# Designing a minibinder against a putative pre-16S rRNA nuclease

The target was a bacterial putative pre-16S rRNA nuclease.

Target sequence: MRIMCIDLGTKTIGMAVSDSMGLTAQPVSTIRRKAIEADIAELIGIAREREVERIVVGLPVNMDGTEGPAALATRRFVERLKGHTELPIEFWDERMSTAAVTRVLIDADVSREKRKASVDKLAASYILQGYLDNRRRQKHNGSAQGADGSNNGHGCP

Starting binder sequence: MTELERVKLELVEAIDRLNASDDPDDRELAAVLKVMLLPLQANEPSREEAVRLVRELLARPAKSKEARVALAKHALKRAVDAEDEAERRRQ

Here is the predicted structure of the unmutated complex.
């Protein structure tokens, strides 16, 4: 399943897609924001080109779990986006996104200039990677919440 | 399976094990390894360096969990430096 993640900013939208196996996130490109309808059209074009089947949106909640102005702006953008696509859209908590990447790079003694470049390119990828890791963990912890043990001829890997 | 795909799979499996742990050192290592996945998406030649660094990291025993975290951070710095150097030479 090909999943796209967006990291909505005031000036840019960062984007990442999953590999075909759904294991790792890859950065794609960054939209320079202009107007919401143009931004959405460009986003949808990329999603179509990459054969995306689901959109994950980083939700920038405050560290205490509450939603501030950025989270509300993200929700408003997604409401408009829903009018332009049939793709499922899911929010993902990004508290461990940019701050976590920056902390790791600081602790690894990466220079300030290299950190800035990496964070700008990597935020959407890091959010998507967290989402993908969580999905695998949910399957591994694996008492199905429903009847998903079908005998209908779909083999396990 | 390509060497790159094998290394990615091994890294993801290690991350999943470490994230299942309650140990803060294991969770810190998982965080470093998650960021390490990203140099593996780079273009050559920096991707080849990142693959080699990850292989060495995963194969090498460490004297403590803290030492493994330090080794992972060092490998990440080298991978980021290699990607940045390759990018500048192309431009």
């Amino acid at each position: 399943m090909r999943i796209m993640c967006i990291d909505l900013g005031t000036k840019t939208i960062g984007m990442a897609v999953s590999d075909s196996m759904g294991l790792t996130a890859q950065p794609v490109s960054t939209i320079r924001r202009k107007a919401i309808e143009a931004d959405i059209a460009e986003l949808i074009g990329i999603a179509r080109e990459r054969e995306v089947e689901r959109i994950v949106v980083g939700l920038p909640v405050n560290m205490d779990g509450t939603e501030g102005p950025a989270a509300l702006a993200t929700r408003r953008f997604v409401e408009r986006l829903k009018g332009h696509t049939e793709l499922p859209i899911e929010f993902w908590d990004e508290r461990m996104s940019t701050a976590a990447v920056t902390r790791v790079l600081i602790d690894a003694d990466v220079s300030r200039e290299k950190r800035k470049a990496s964070v700008d390119k990597l935020a959407a990828s890091y959010i998507l990677q967290g989402y993908l890791d969580n999905r695998r963990r949910q399957k591994h912890n694996g008492s199905a919440q429903g009847a998903d043990g079908s005998n209908n001829g779909h083999g396990c890997p | 399976m390509t060497e790159l795909e094998r290394v990615k799979l091994e890294l993801v499996e290690a991350i999943d094990r470490l994230n299942a742990s309650d140990d803060p050192d294991d969770r810190e290592l998982a965080a470093v390894l998650k960021v390490m996945l990203l140099p593996l998406q780079a273009n050559e030649p920096s991707r080849e360096e990142a693959v080699r660094l990850v292989r060495e990291l995963l194969a090498r025993p460490a004297k403590s969990k803290e030492a493994r975290v330090a080794l992972a951070k060092h490998a990440l710095k080298r991978a980021v430096d290699a990607e940045d150097e390759a990018e500048r030479r192309r431009q």

All structures and effects described here were predicted by computer, and none was confirmed by experiment.

## Polar contacts and the flanking helices

The first mutant carried V12A in binder helix 1, K34R in helix 2 and K77R in helix 4, a combination expected to reduce affinity. In the starting binder, Lys34 lay against the target's Tyr126 and formed a salt bridge with its Asp133. Binder Lys77 rested on target Asp109, while binder Val12 only grazed the surface. The mutant could not be placed reliably on the target, so its contacts were unknown. Arginine keeps lysine's charge but has a broader, flatter tip that may have fitted less well, although no single change could be blamed. The starting sequence remained the working design.

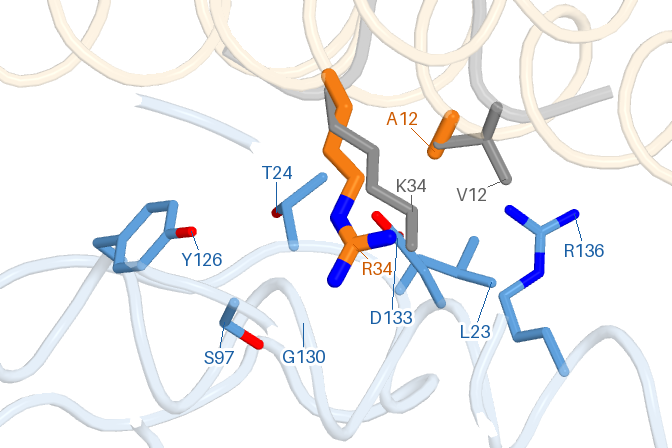
K34R and V12A near target Leu23, Thr24, Tyr126, Asp133 and Arg136, with old side chains in gray, new ones in orange and target residues in blue. Only one of the repeated predictions is pictured each time, with dashes for its possible hydrogen bonds; the text counts only contacts that most of the models share.

Q41N, in helix 2, was expected to leave affinity about the same. The binder's Gln41 had leaned on target Gln26. Asparagine, which carries the same amide on a shorter stem, kept that contact, reached target Pro27 and formed a hydrogen bond with the backbone of target Ala25. A salt bridge also appeared between binder Glu87 and target Lys121. The added contacts brought no clear benefit, and the change was not kept.

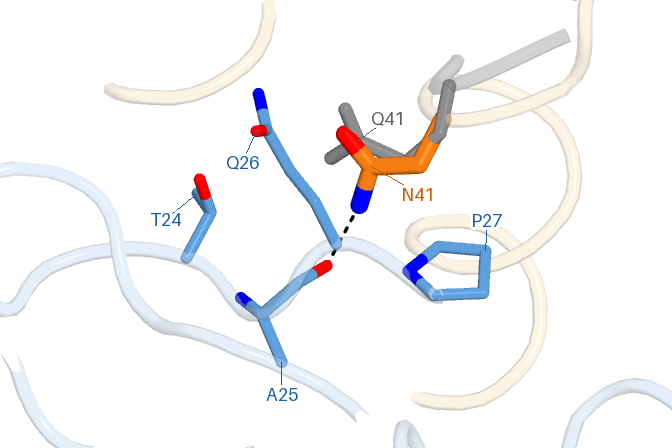
Q41N beside target Thr24, Ala25, Gln26 and Pro27.

Pairing D16G in helix 1 with K73A in helix 4 was expected to reduce affinity sharply. Binder Asp16 had formed a salt bridge with target Arg136, and binder Lys73 had lain across target Asp107 and Ala108. With both side chains cut back, no dependable binding arrangement emerged. Lost charge pairing was one plausible cause, and glycine's tendency to loosen helices was another, but this mutant could not separate them.

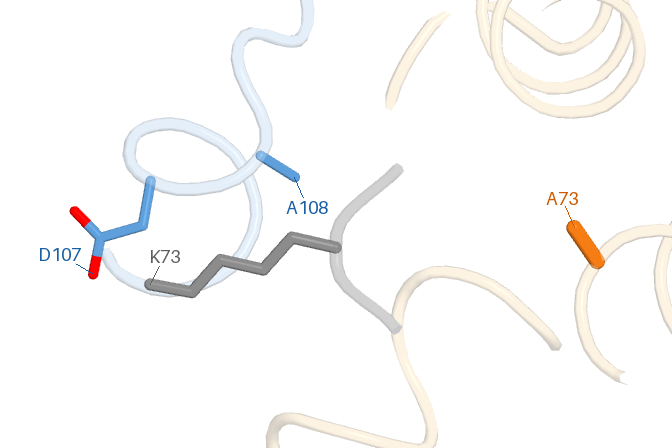
K73A near target Asp107 and Ala108, with the mutant overlaid on the working design's pose.

With A67P, in helix 4, predicted affinity fell steeply. The binder's Ala67 had no consistent contact with the target, yet replacing it left the whole binding arrangement uncertain. Proline restricts the backbone and lacks the amide hydrogen used in helical hydrogen bonds. It may therefore have distorted the helix that presented binder Lys73, Leu76 and Lys77 to the target.

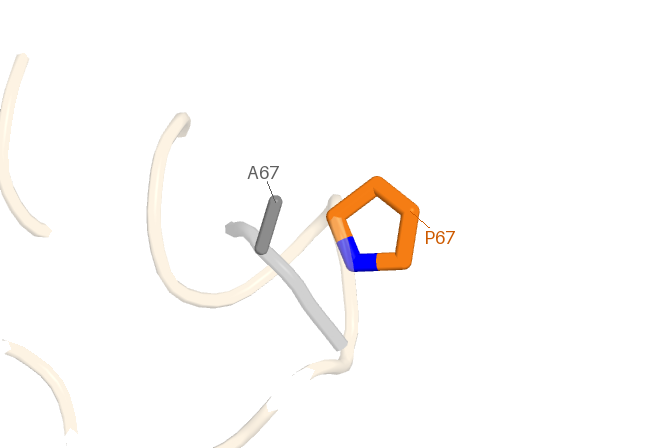
A67P in the binder, with no target residue near enough to be drawn.

D16T returned to helix 1 and was expected to reduce affinity. Binder Asp16 sat between opposite charges, bridging to target Arg136 while lying close to the like-charged target Asp133. Neutral threonine would remove the repulsion and the salt bridge together, and the mutant had no well-defined position on the target. Because this change stood alone, it suggested that the attraction was worth more than the repulsion cost, though threonine's modest helix preference could also have mattered.

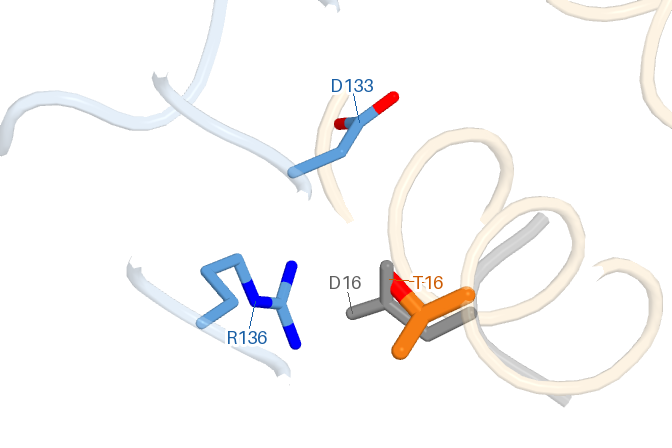
D16T near target Asp133 and Arg136.

## The nonpolar face of helix 2 and the surrounding charges

A large reduction in affinity was expected from L38E, in helix 2. Binder Leu38 had nestled against target Leu122, a pairing of nonpolar side chains, and the glutamate mutant yielded no trustworthy complex. Burying a carboxylate strips away its water, which is costly without a positive partner. That was the likely penalty here.

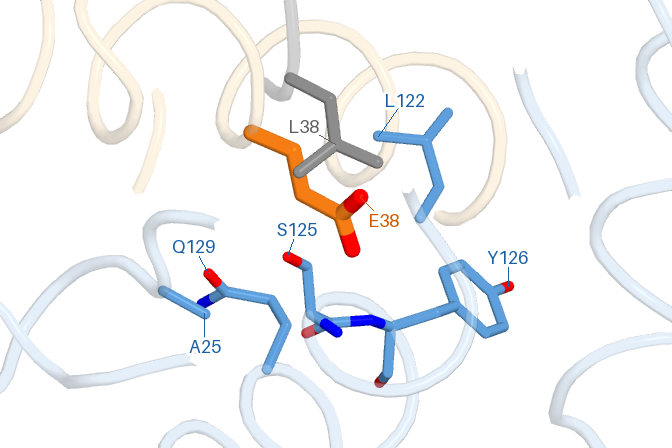
L38E overlaid on the working design's pose, among target Ala25, Leu122, Ser125, Tyr126 and Gln129.

The next mutant combined L38T with the loop change S64D, and it too was expected to reduce affinity greatly. Binder Ser64 had made no lasting contact with the target, and the mutant's placement was too uncertain to interpret. Threonine is smaller and more polar than leucine, so it may have been a poor partner for target Leu122. That reading agreed with L38E, but an effect of the new charge in the loop could not be excluded.

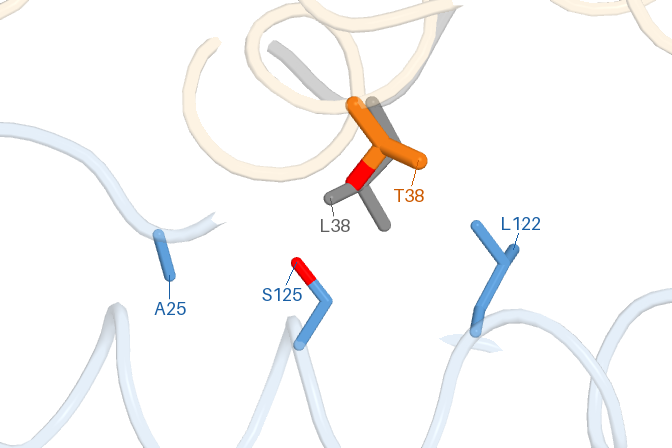
L38T near target Ala25, Leu122 and Ser125.

Together, E13A in helix 1, K34Q in helix 2 and D81K in helix 4 were expected to reduce affinity. Binder Glu13 had no regular target partner, but binder Lys34 and Asp81 formed salt bridges with target Asp133 and Lys114, respectively. Glutamine removed the charge from the first pair, and lysine reversed it in the second, where it could repel its former partner. Either might have explained the loss, though the mutant gave no reliable structure in which to check.

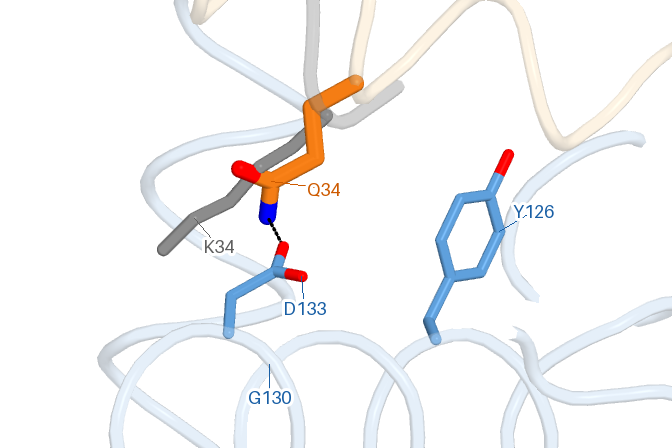
K34Q near target Tyr126, Gly130 and Asp133.

I15Y in helix 1, made alongside K77H in helix 4, also lowered predicted affinity. Binder Ile15 had not steadily engaged the target, whereas binder Lys77 met the acidic target Asp109. Histidine is shorter and mostly neutral, so it may have suited that neighbor less well, and the bulky tyrosine may have disturbed the binder's own packing. The mutant's orientation on the target was unresolved, leaving both possibilities open.

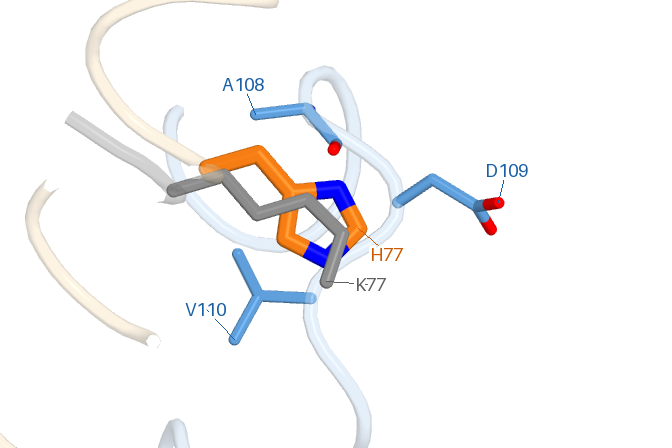
K77H beside target Ala108, Asp109 and Val110.

V32R, in helix 2, was expected to reduce affinity substantially. Binder Val32 had sat against target Val104, and with arginine in its place no convincing complex was obtained. As at position 38, a charged side chain had replaced one making a nonpolar contact, and arginine's length probably added to the mismatch. The working design was still the starting sequence.

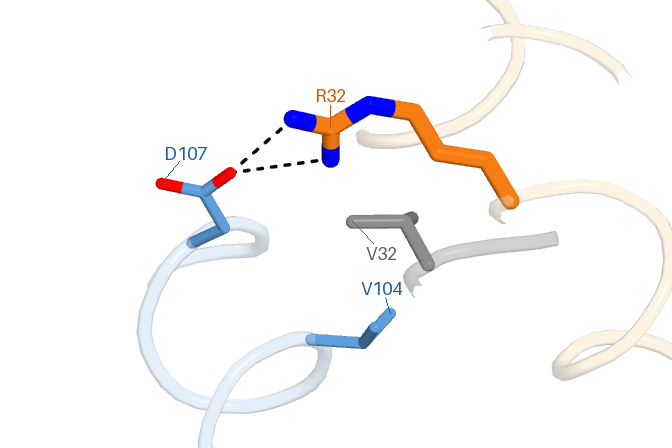
V32R near target Val104 and Asp107.

## The C-terminal part of helix 4

D84H, in helix 4, was expected to enhance affinity. Both the old aspartate and the new histidine rested against target Lys114, so the local contact did not explain the gain. Elsewhere, binder Val12 settled against target Leu23, and binder Glu87 formed a salt bridge with target Lys121. Meanwhile, binder Leu38 lost its steady contact with target Leu122, as did binder Val80 with target Lys114. This pattern suggested a shift in how the binder sat, and the D84H mutant became the working design.

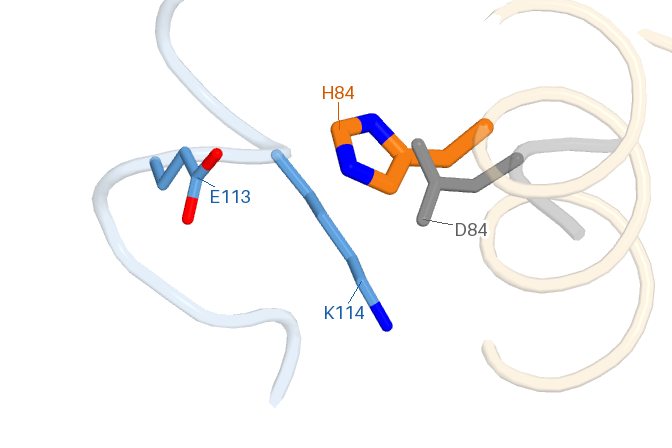
D84H beside target Glu113 and Lys114.

Adding E83Y and H84W in the same helix left predicted affinity essentially unchanged. Binder Glu83 had only brushed target Leu122, while tyrosine made fuller contact with both that residue and target Ser118. Tryptophan kept histidine's contact with target Lys114 and extended to target Glu113. The larger rings touched more of the target, but perhaps the cost of covering polar groups offset the extra packing. The working design retained Glu83 and His84.

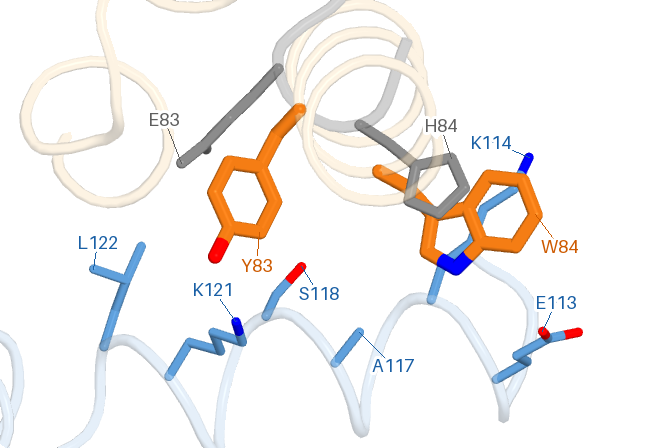
H84W and E83Y near target Glu113, Lys114, Ser118, Lys121 and Leu122.

## Helix 2 and the target's strand

P39F and Q41N, both in helix 2, were together expected to enhance affinity. Binder Pro39 had no stable target contact, and phenylalanine only skimmed target Leu122. In the working design, Gln41 already formed a hydrogen bond with the backbone of target Ala25 and touched target Gln26 and Pro27. Asparagine kept that bond, added one to target Thr24 and shifted its packing to target Ala25.

Nearby, binder Leu38 gained contact with target Gln129, binder Ala42 met target Pro27, and binder Asn43 formed a hydrogen bond with target Lys121. The binder's Lys8, Val12 and Val32 lost their respective contacts with target Thr24, Leu23 and Val104. Since Q41N alone had been neutral in the starting sequence, removing the proline may have let the helix present this segment better, but P39F was never tested alone. Both changes entered the working design.

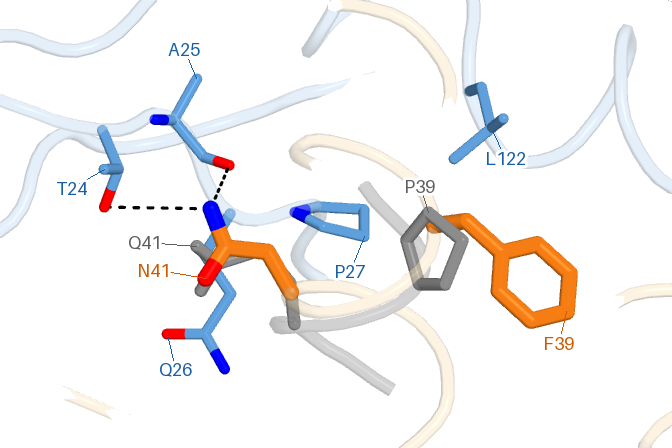
Q41N and P39F near target Thr24, Ala25, Gln26, Pro27 and Leu122.

Enhanced affinity was also expected from L38V in helix 2, combined with E49Q in helix 3 and A62P in a loop. Binder Leu38 by now touched target Leu122, Ser125, Tyr126 and Gln129, and valine kept the same partners. Binder positions 49 and 62 had no consistent target contact before or after, while binder Val32 regained target Val104. A smaller side chain that was still nonpolar may have let helix 2 settle closer, or proline may have stiffened the loop. The credit could not be divided, and all three changes were carried forward.

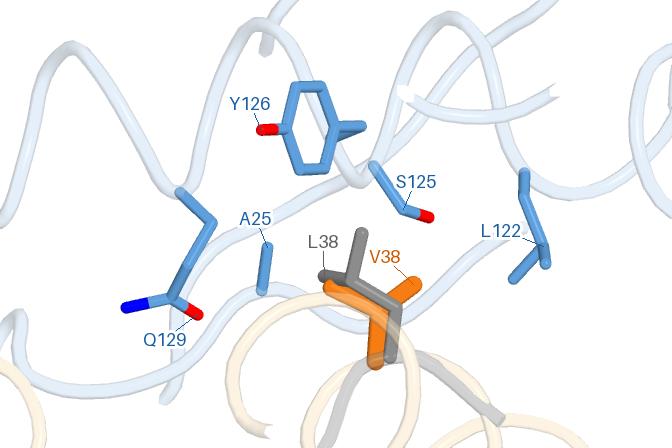
L38V among target Ala25, Leu122, Ser125, Tyr126 and Gln129.

The mutant bearing M36T in helix 2 and E66G in helix 4 was expected to reduce affinity. Neither position steadily touched the target in either form, yet the contact between binder Val32 and target Val104 disappeared. Threonine and glycine favor helices less than the residues they replaced, so an indirect effect on the binder's shape was plausible. Neither change was kept.

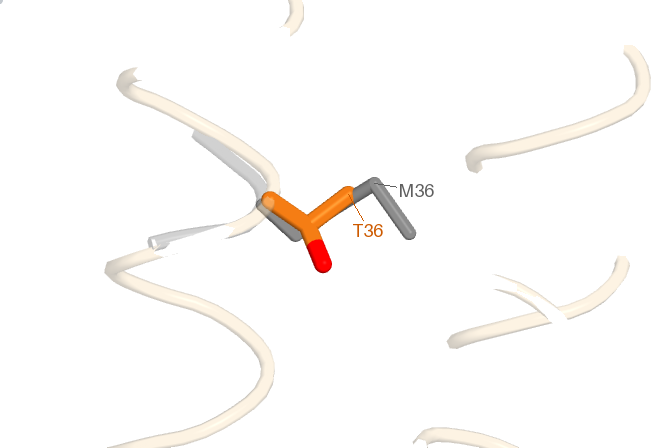
M36T in the binder, with no target residue close enough to be shown.

Combining A31P and N41Q, both in helix 2, reduced predicted affinity. Binder position 31 made only glancing contact with target Val104, whether as alanine or proline. Binder Asn41 had formed hydrogen bonds with target Thr24 and the backbone of target Ala25 while touching target Gln26. Glutamine lay against the same threonine and alanine but kept only the backbone bond, and binder Glu83 lost a salt bridge with target Lys121. Either the longer amide or a proline within the helix could have been responsible, and the working design stayed as it was.

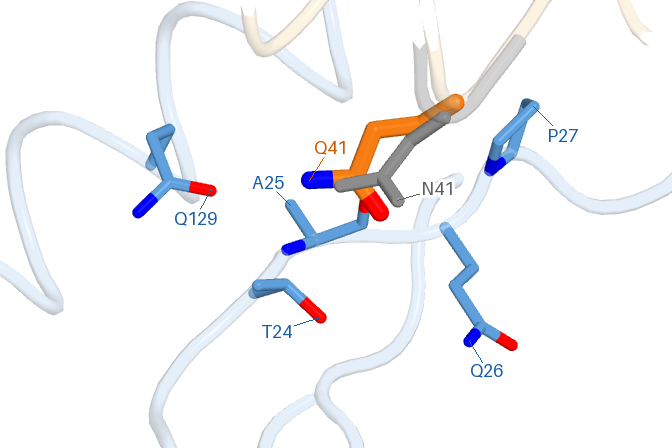
N41Q near target Thr24, Ala25, Gln26, Pro27 and Gln129.

On its own, N41Q was likewise expected to reduce affinity. This time glutamine preserved the hydrogen bonds to target Thr24 and the Ala25 backbone, but its packing moved from target Gln26 to those residues. Binder Val12 also lost contact with target Arg136. Missing hydrogen bonds at position 41 thus could not explain the result, and the extra methylene may instead have nudged the binder out of its preferred position. The two amides had performed alike in the starting sequence, so the preference for asparagine apparently depended on the changes made since. Binder Asn41 stayed.

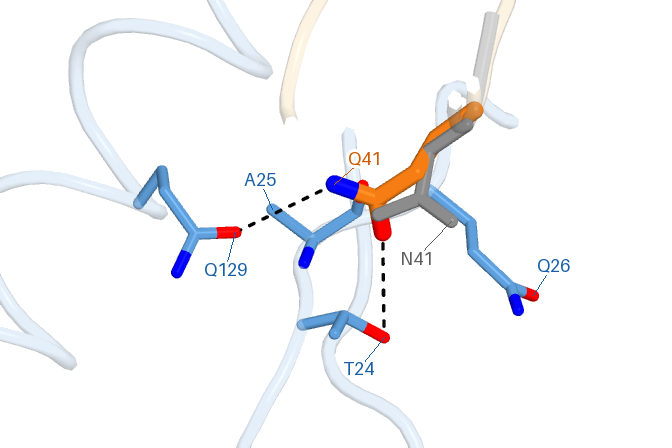
N41Q beside target Thr24, Ala25, Gln26 and Gln129.

## The whole interface

The best design carried L38V, P39F, Q41N, E49Q, A62P and D84H. Together these changes were expected to enhance affinity greatly over the start, and the interface was predicted with confidence.

Final binder sequence: MTELERVKLELVEAIDRLNASDDPDDRELAAVLKVMLVFLNANEPSREQAVRLVRELLARPPKSKEARVALAKHALKRAVDAEHEAERRRQ

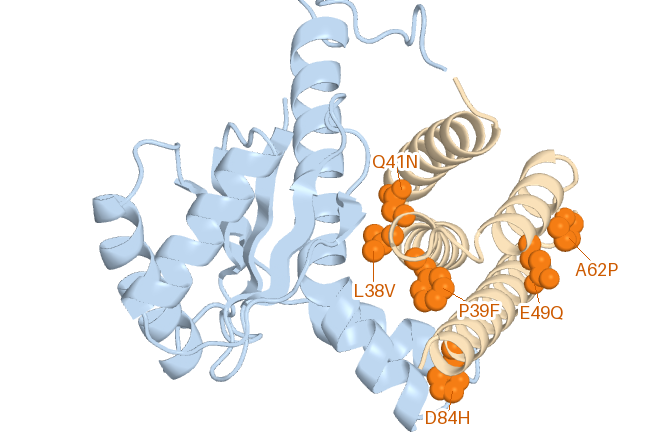
The final complex, with the target in pale blue, the binder in pale orange and the side chains that differ from the start as orange spheres.

The predictions favored a nonpolar face on binder helix 2. Its Val32 and Val35 covered target Val104, with Val35 also reaching target Val101 and Tyr126, and its Leu37 met target Thr24 and Gln129. Binder position 38 suited leucine or valine against the target patch formed by Leu122, Ser125, Tyr126 and Gln129. Farther along, the short amide of binder Asn41 was preferred in the final setting, where it bonded to target Thr24 and the backbone of target Ala25.

Around that face, the predictions favored complementary charges: binder Asp16 with target Arg136, binder Lys34 with target Asp133, and binder Asp81 and Glu83 with target Lys114 and Lys121, respectively. Of these, only Asp16 was tested alone. In helix 4, binder Lys73 and Lys77 lay by the acidic target Asp107 and Asp109, binder Leu76 covered target Leu105, and histidine was preferred to aspartate at binder position 84.

The predictions weighed most clearly against arginine at binder position 32, glutamate at 38 and proline at 67. More tentatively, they argued against removing the charges at binder positions 16, 34, 73 and 77, reversing the one at 81, or putting glycine or proline into the helices, even at sites away from the target.